# Side-chain requirements of a minibinder for an Aha1-like domain

The target was a protein from Rhodobacterales containing an Activator of Hsp90 ATPase homologue 1/2-like C-terminal domain.

Target sequence: MPLDTKSFDLHRTLPLSTERLWQVLTDAKEREKWAGPDAATMLETDFADLRVGGQDRHRFGPKDAPEFLVDTRWYDLTKPERAVFTETLIFGGEAVSTSLVTYLLLGDGNETKLSITVAVSSFSGPEALDEIQQGWAGGVDNLAAYAKAITQPI

Starting minibinder, 90 residues: MPNFFYYAMFKMALRLLAKYADDEGAAIVEPVLGMDPDEIRNSEPELRAVYDMLRRMRRRRRRSGSSSSDSSADKAIDFAISLIEDYFLQ

The predicted pose of the binder on its target:
């Protein structure tokens, strides 16, 4: 039987202090700026409550059909070093996966080494696991591009 | 050009819809589920087959007039159609 679970790590050095990267990663409105899609697709915060036991919810998808939801539940917020949360992806009213995610931030001057650990369970079959992992990799690429953009003077 | 994340979301939607589709619909979706983003971008006939199937599903579900229709499938159909229209076919 194929496994419906997968664990993986992602690592990236970003040109942000740990305090700034913490905000970029954990602030629901700031996540809209890098985790969101392009101009034809929306990412919007429905609500946010950044505390242990709190919940964020984002909606995203095409502007005329934004039916994909992301639920975040925070379990550890050791600012600015560690955040632990679950992320549940909901589509068409049904949960399609839940991930346990750990961010670790290790600062070095004006840079931060970000380590992300993801343990994902798929409710939509084992084939989705590779797509979810690739989605995280793409999200980290977007984060890196955003971090570079906000550190460059105009 | 859409990043890899949009292809992952598209495939998640199609995988959910395969659970609600008949055998014909599942067979139309299956080839696309096996593609990576470069393959999807270069497989217009397969994408058009999926698009046409989704539009037929949407029309059929609207004509049936069920007051308790499964809104998960309806939302997934609309989402997948929108991604195809906005990103994958011109």
């Amino acid at each position: 039987m194929p496994l419906d679970t997968k664990s993986f790590d992602l690592h990236r050095t970003l040109p942000l202090s740990t305090e700034r990267l913490w905000q970029v990663l954990t602030d629901a409105k700031e996540r809209e700026k890098w985790a969101g899609p392009d101009a034809a697709t929306m990412l919007e915060t429905d609500f946010a409550d950044l505390r242990v036991g709190g919940q964020d919810r984002h909606r995203f998808g095409p502007k005329d059909a934004p039916e994909f939801l992301v639920d975040t539940r925070w379990y550890d917020l050791t600012k600015p070093e560690r955040a632990v949360f679950t992320e549940t992806l909901i589509f068409g009213g049904e949960a399609v996966s839940t991930s346990l995610v750990t961010y670790l931030l290790l600062g070095d001057g004006n840079e931060t080494k970000l380590s992300i650990t993801v343990a994902v369970s798929s409710f939509s079959g084992p084939e989705a696991l590779d797509e979810i992992q690739q989605g995280w990799a793409g999200g980290v690429d977007n984060l890196a591009a955003y971090a570079k953009a906000i550190t460059q003077p105009i | 050009m859409p990043n890899f994340f949009y292809y992952a979301m598209f495939k998640m939607a199609l995988r959910l819809l395969a659970k609600y589709a008949d055998d014909e619909g599942a067979a139309i979706v299956e080839p696309v589920l096996g593609m990576d983003p470069d393959e999807i971008r270069n497989s217009e006939p397969e994408l058009r087959a999926v698009y046409d199937m989704l539009r037929r599903m949407r029309r059929r579900r609207r004509r049936s007039g069920s007051s308790s229709s499964d809104s998960s499938a309806d939302k997934a159909i609309d989402f997948a159609i929108s991604l195809i229209e906005d990103y994958f076919l011109q």

The site combined strand residues, including F60, F68, L89 and F91, with a helical stretch from E127 to N142 and loops bearing D38, E67 and G92. The starting binder faced it with helices 1 and 5. All structures and outcomes here came from computation, and no affinity was measured. Each mutant was compared with the parent, the best design up to that point, and mutation positions always refer to the binder.

## 1. Positions 6, 37, 83 and 87

Changing Y to V at position 6, P to A at 37, L to M at 83 and Y to K at 87 left computed binding about level, and the parent stayed. Binder K87 traded a hydrogen bond to target T41 for a salt bridge with D38. Binder V6 touched target F60 instead of T41, while binder M83 lost target P62. Gains and losses may have cancelled.

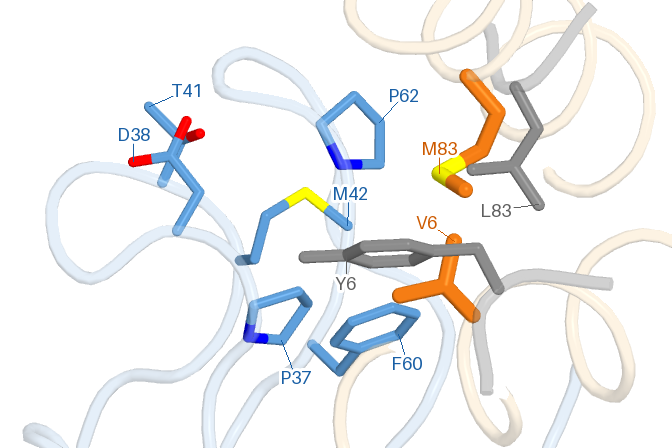
Mutations at positions 6 (Y to V) and 83 (L to M) near target T41, F60 and P62, with old side chains gray, new ones orange and target residues blue. Each close-up shows one of several predicted models, with close polar atoms joined by dashes; a bond that most other predictions lack is treated as absent in the text.

## 2. Positions 11, 71, 78 and 87

A mutant with K to E at position 11, S to T at 71, D to E at 78 and Y to M at 87 scored below the parent and could not be placed reliably. Binder K11 had paired with target E131, so reversing its charge plausibly introduced repulsion. Methionine also lacked the hydroxyl that binder Y87 had offered target T41.

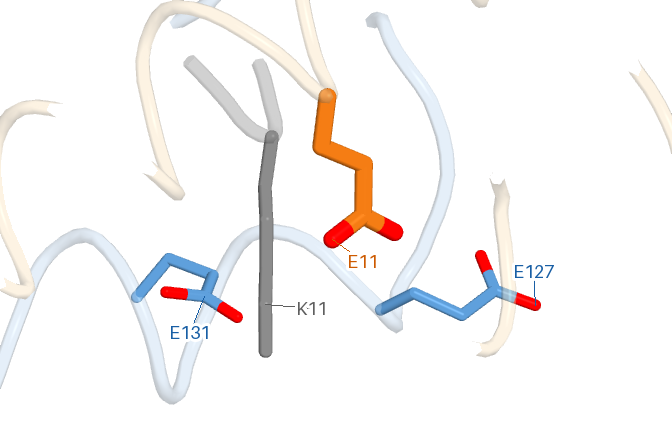
K to E at position 11, beside target E127 and E131.

## 3. Positions 13, 16 and 33

Computed binding went down with A to G at position 13, L to V at 16 and L to Y at 33, and the binding mode became uncertain. Binder A13 and L16 had both rested on target F91. Smaller side chains may have left that ring poorly covered, and glycine also tends to destabilize helices.

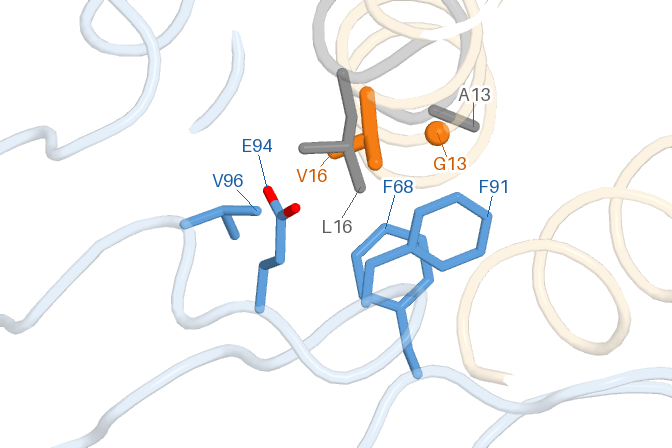
A to G at position 13 and L to V at 16, near target F68 and F91.

## 4. Positions 5, 12, 71 and 83

Combining F to W at position 5, M to K at 12, S to I at 71 and L to V at 83 lowered computed binding and left no dependable model of the complex. Binder M12 had lain against target F68 and L89, where a charge would be costly to bury. Tryptophan might also have crowded target G135, which binder F5 had touched.

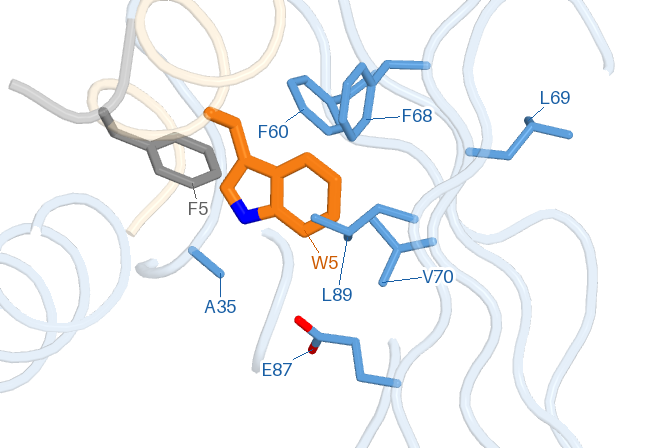
F to W at position 5, overlaid on the parent's pose near target A35, F60 and F68.

## 5. Positions 3, 6, 12 and 83

With N to P at position 3, Y to Q at 6, M to N at 12 and L to R at 83, the mutant scored below the parent. Its placement was unresolved. Polar groups replaced the nonpolar contacts of binder M12 with target F68 and L89, and of binder L83 with target P62, although the cost could not be apportioned.

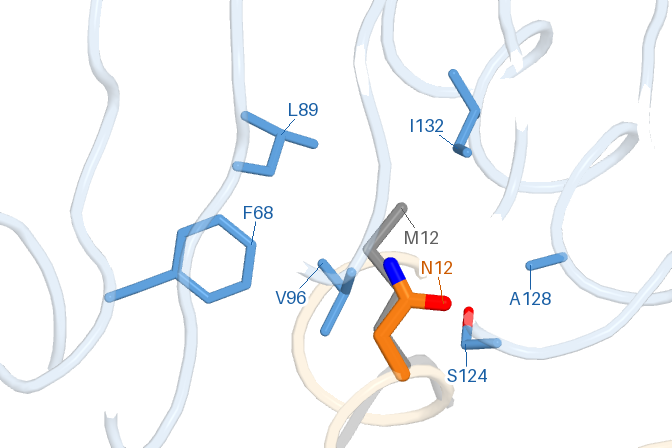
M to N at position 12, overlaid on the parent's pose near target F68, L89 and I132.

## 6. Positions 75, 76 and 78

K to R at position 75, A to Q at 76 and D to R at 78 raised computed binding, and this mutant became the parent. Binder R75, unlike the lysine, reached target E67 and hydrogen-bonded to the G92 backbone. Binder Q76 added hydrogen bonds to target E94 and the F91 backbone, and binder R78 formed a salt bridge with target E67. Long polar side chains apparently suited this acidic edge, even though binder K11 lost its pairing with target E131.

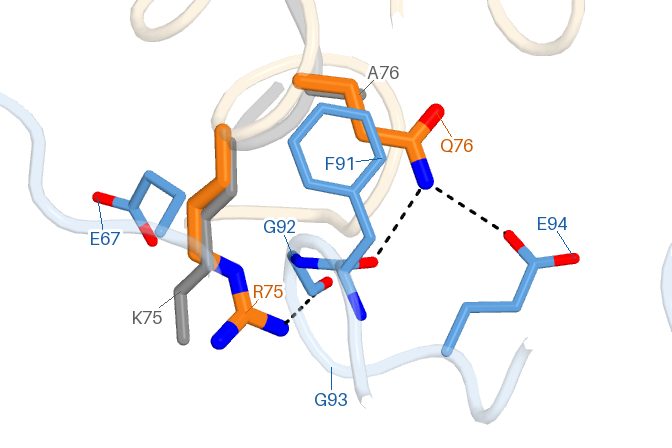
K to R at position 75 and A to Q at 76, with target E67, F91, G92 and E94.

## 7. Position 9

Computed binding went up with M to F at position 9 alone, and the mutation was carried forward. The ring kept methionine's contacts with target F60 and F68 and extended to L89, probably filling this hydrophobic patch more completely. Nearby, binder Y6 gained hydrogen bonds to target T41 and the G36 backbone.

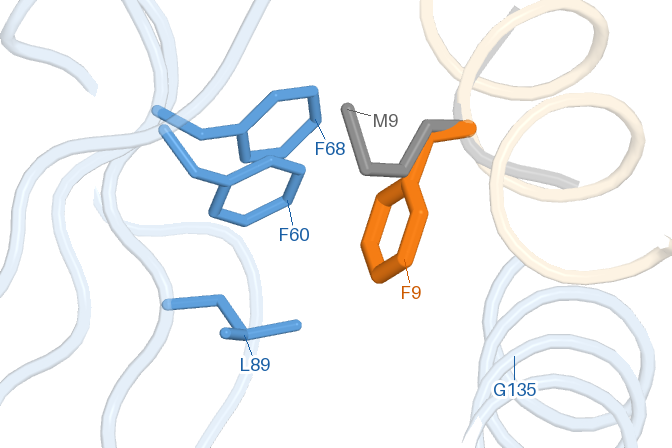
M to F at position 9, among target F60, F68 and L89.

## 8. Positions 4, 9, 76 and 79

The mutant carrying F to Q at position 4, F to V at 9, Q to N at 76 and F to I at 79 scored below the parent. The binder shifted, with its V9 meeting target P62 and F91 instead of F60, F68 and L89. Binder I79 lost target P62 and F68, and the shorter N76 lacked glutamine's hydrogen bonds. The smaller, branched side chains seemed unable to anchor the helices as the rings had.

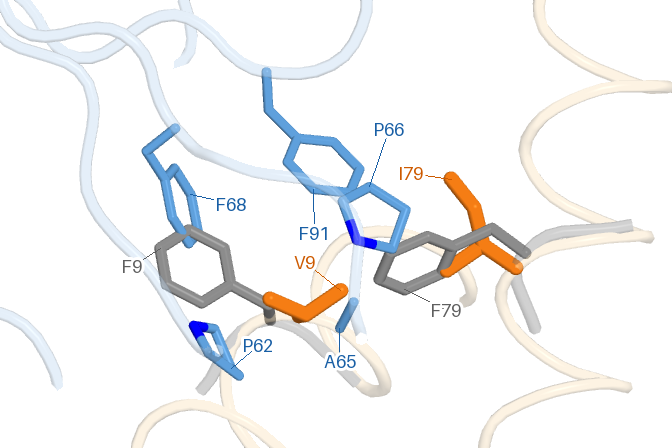
F to V at position 9 and F to I at 79, with the parent overlaid on the new pose near target P62, P66 and F91.

## 9. Positions 79, 83 and 87

Computed binding fell sharply after F to R at position 79, L to K at 83 and Y to V at 87, with no convincing arrangement of the complex. Binder F79 had spanned target P62, F68 and F91, and binder L83 had also covered P62. Charges probably suited this nonpolar surface poorly, and valine could not reproduce the hydrogen bonds of binder Y87 to target D38 and T41.

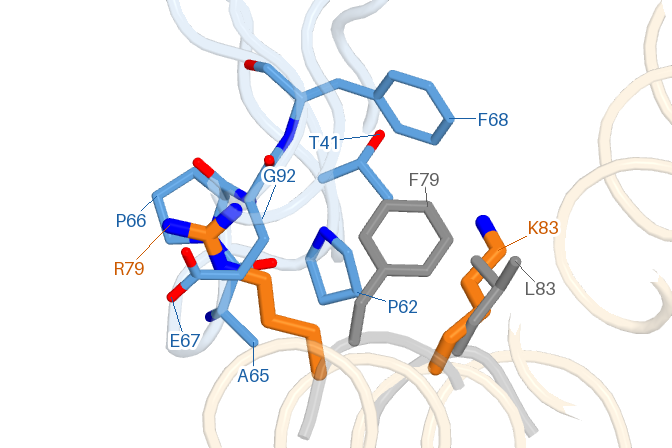
F to R at position 79 and L to K at 83, overlaid on the parent's pose near target P62 and F68.

## 10. Positions 6, 20, 72 and 82

Y to H at position 6, Y to F at 20, S to G at 72 and S to N at 82 together scored far below the parent, and the pose was uncertain. Every mutation removed a hydroxyl. Binder Y6 had hydrogen-bonded to target G36 and T41, binder S72 to target G92 and binder S82 to target D64, so the losses may have accumulated.

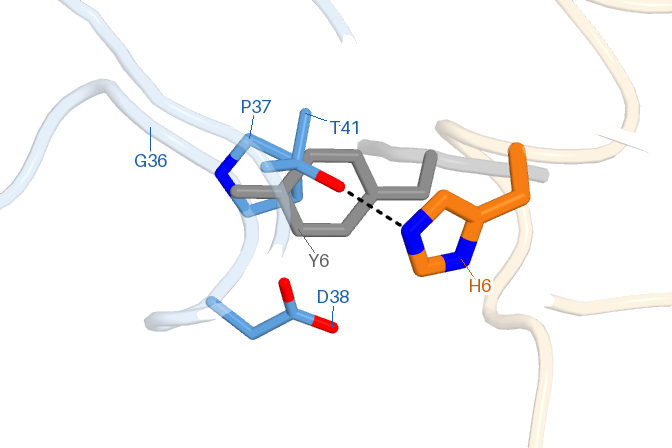
Y to H at position 6, beside target G36, D38 and T41.

## 11. Positions 11, 12 and 75

Introducing K to R at position 11, M to K at 12 and R to N at 75 sent computed binding far down. No reliable pose emerged. Lysine again replaced a methionine in largely hydrophobic surroundings, here target F68 and I132, while asparagine was probably too short to retain the contacts of binder R75 with target E67 and G92.

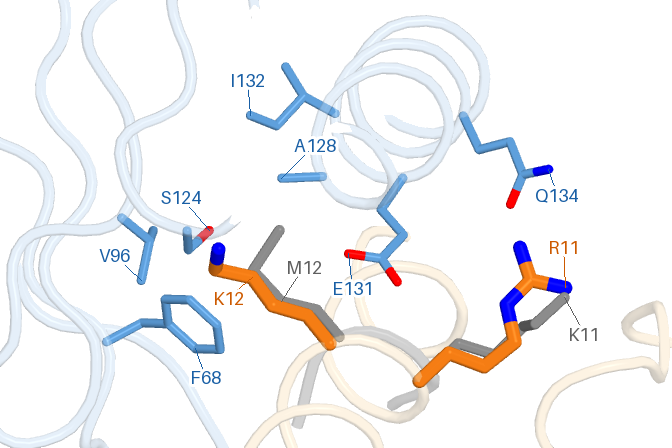
K to R at position 11 and M to K at 12, overlaid on the parent's pose near target F68, E131 and I132.

## 12. Positions 1, 16, 83 and 87

A mutant with M to G at position 1, L to W at 16, L to M at 83 and Y to R at 87 scored above the parent and replaced it. Leucine 16 of the binder had simply touched target F91, whereas tryptophan also covered G92 and hydrogen-bonded to E94 and the F91 backbone. Binder R87 exchanged tyrosine's hydrogen bonds for a salt bridge with target D38, M83 stayed on target P62, and G1 made no lasting contact. Positions 16 and 87 were the likeliest contributors, but neither was tested alone.

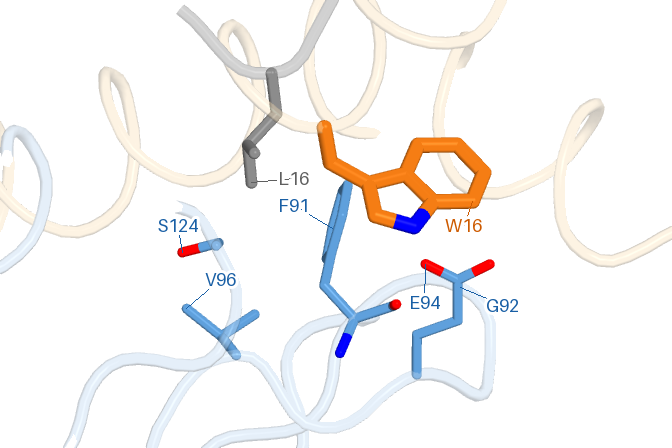
L to W at position 16, with target F91, G92 and E94.

## 13. Positions 12, 16 and 76

M to L at position 12, W to Q at 16 and Q to K at 76 made little difference to computed binding, so the parent was kept. Binder L12 held target F68, losing L89 but reaching V96 and A128. Binder Q16 still lay on target F91 but hydrogen-bonded to S124 instead. A new salt bridge from binder K76 to target E94 may have offset the loss of tryptophan.

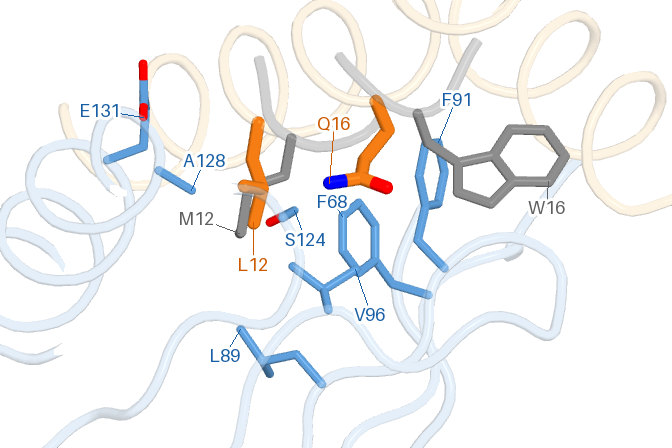
M to L at position 12 and W to Q at 16, near target F68, F91 and S124.

## 14. Positions 5, 9 and 76

Computed binding declined with F to E at position 5, F to L at 9 and Q to E at 76. Binder F5 had covered target A35, G36, F60, G138 and G139, a glycine-rich surface suited to a flat ring, whereas glutamate only grazed Q134 and G135. Binder L9 fell short of target L89, as methionine had. Binder E76 kept its packing but brought negative charge to an acidic region.

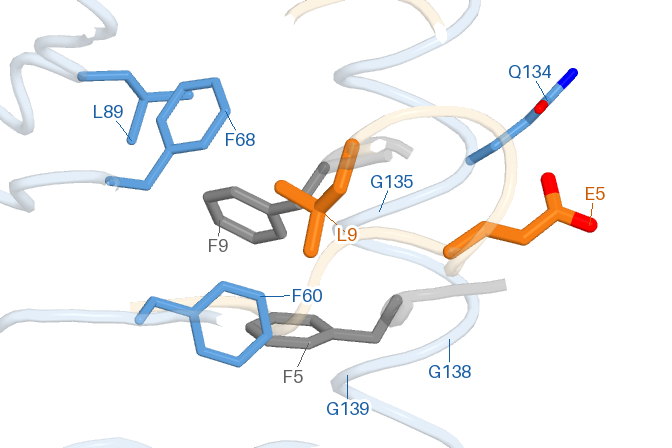
F to E at position 5 and F to L at 9, near target F60, L89 and G138.

## 15. Positions 3, 16, 20 and 87

With N to Y at position 3, W to R at 16, Y to K at 20 and R to Y at 87, the mutant scored far below the parent. Binder R16 formed a salt bridge with target E94, but the binder's K19 and position 20 lost their interactions with it. Target D38 also lost its hydrogen bond from binder N3 and its salt bridge with binder R87. The new ion pair apparently could not make up for these losses.

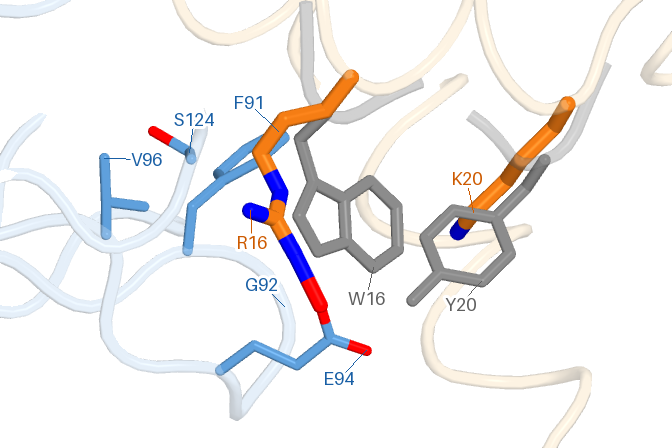
W to R at position 16 and Y to K at 20, near target F91, E94 and V96.

## 16. Position 13

On its own, A to V at position 13 drove computed binding far down and left the complex ill-defined. Binder A13 had sat against target F91, probably with no room for a branched side chain. Together with the earlier glycine mutant, this suggested a close fit for a methyl group.

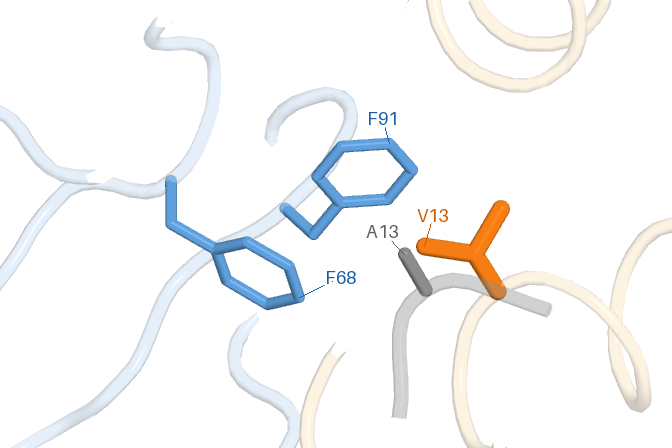
A to V at position 13, beside target F68 and F91.

## 17. Position 15

The single mutation R to Y at position 15 scored far below the parent, and the binder could not be positioned with confidence. Binder R15 had lain along target E127 and formed a salt bridge with E131. A neutral ring could not supply that charge, which pointed to an electrostatic role for this position.

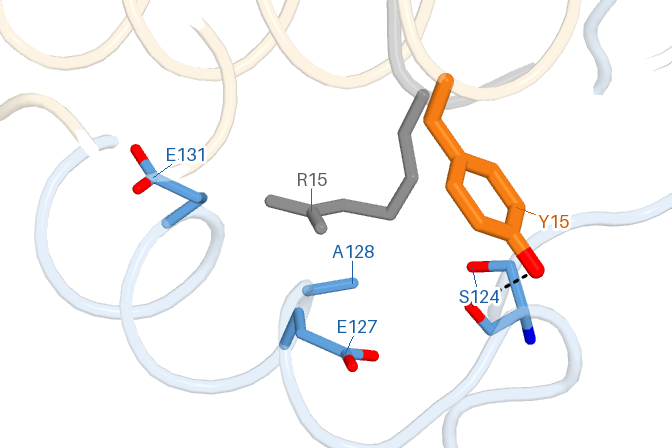
R to Y at position 15, beside target E127, A128 and E131.

## 18. Positions 4, 6 and 12

F to Q at position 4, Y to T at 6 and M to L at 12 increased computed binding, and all were retained. Binder Y6 had by then only brushed target T41, whereas threonine hydrogen-bonded to D38 and touched F60. Binder L12 gave up target L89 for A128 and I132 while keeping F68, and binder Q4 made only glancing contacts. Because leucine had also appeared in a mutant that scored level, the gain could not be assigned to it alone.

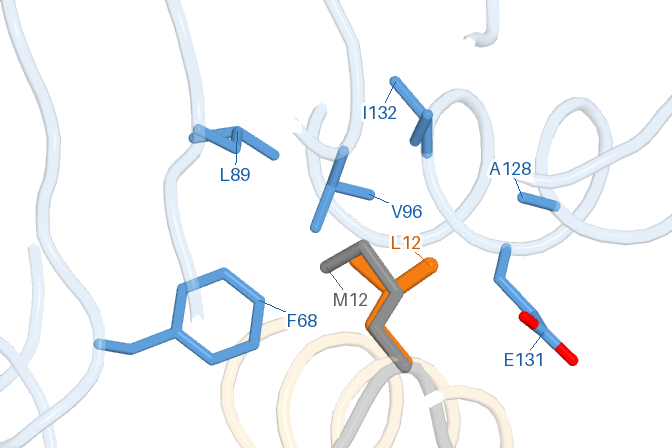
M to L at position 12, among target F68, A128 and I132.

## What the predictions favored

The best design combined the mutations of mutants 6, 7, 12 and 18. It scored far above the starting binder, with a confidently predicted interface.

Final sequence: GPNQFTYAFFKLALRWLAKYADDEGAAIVEPVLGMDPDEIRNSEPELRAVYDMLRRMRRRRRRSGSSSSDSSADRQIRFAISMIEDRFLQ

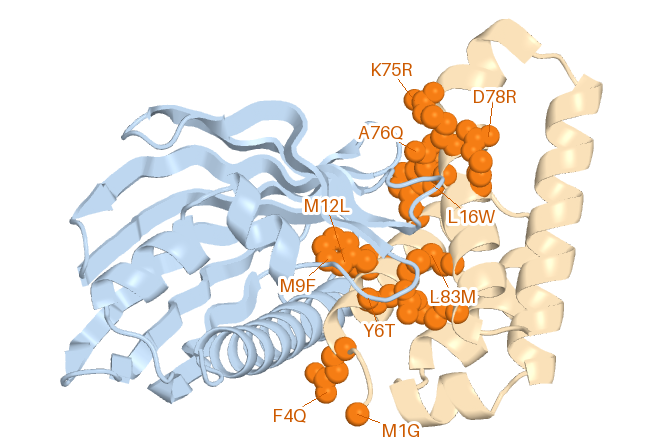
The final complex, with the target pale blue, the binder pale orange and side chains that differ from the start as orange spheres.

The predictions favored a hydrophobic center, with binder F9 on target F60, F68 and L89, binder F5 on the glycine-rich surface, and binder F79 across target P62, F68 and F91. Leucine or methionine suited positions 12 and 83. Against target F91, position 13 favored alanine and position 16 a long side chain able to hydrogen-bond, such as tryptophan.

Around this center, the models favored cations and hydrogen-bond donors facing the target's acidic residues. Binder R15 met target E131, R75 met target E67, K19 and Y20 met target E94, and N3, T6 and R87 met target D38. The clearest single-mutation evidence concerned positions 9, 13 and 15, while the other preferences were inferred from combined mutations and modelled contacts.

The predictions argued against charged or polar residues at positions 5, 12, 79 and 83, smaller side chains at 9, added bulk at 13, loss of the cation at 15, and new negative charge facing the acidic rim.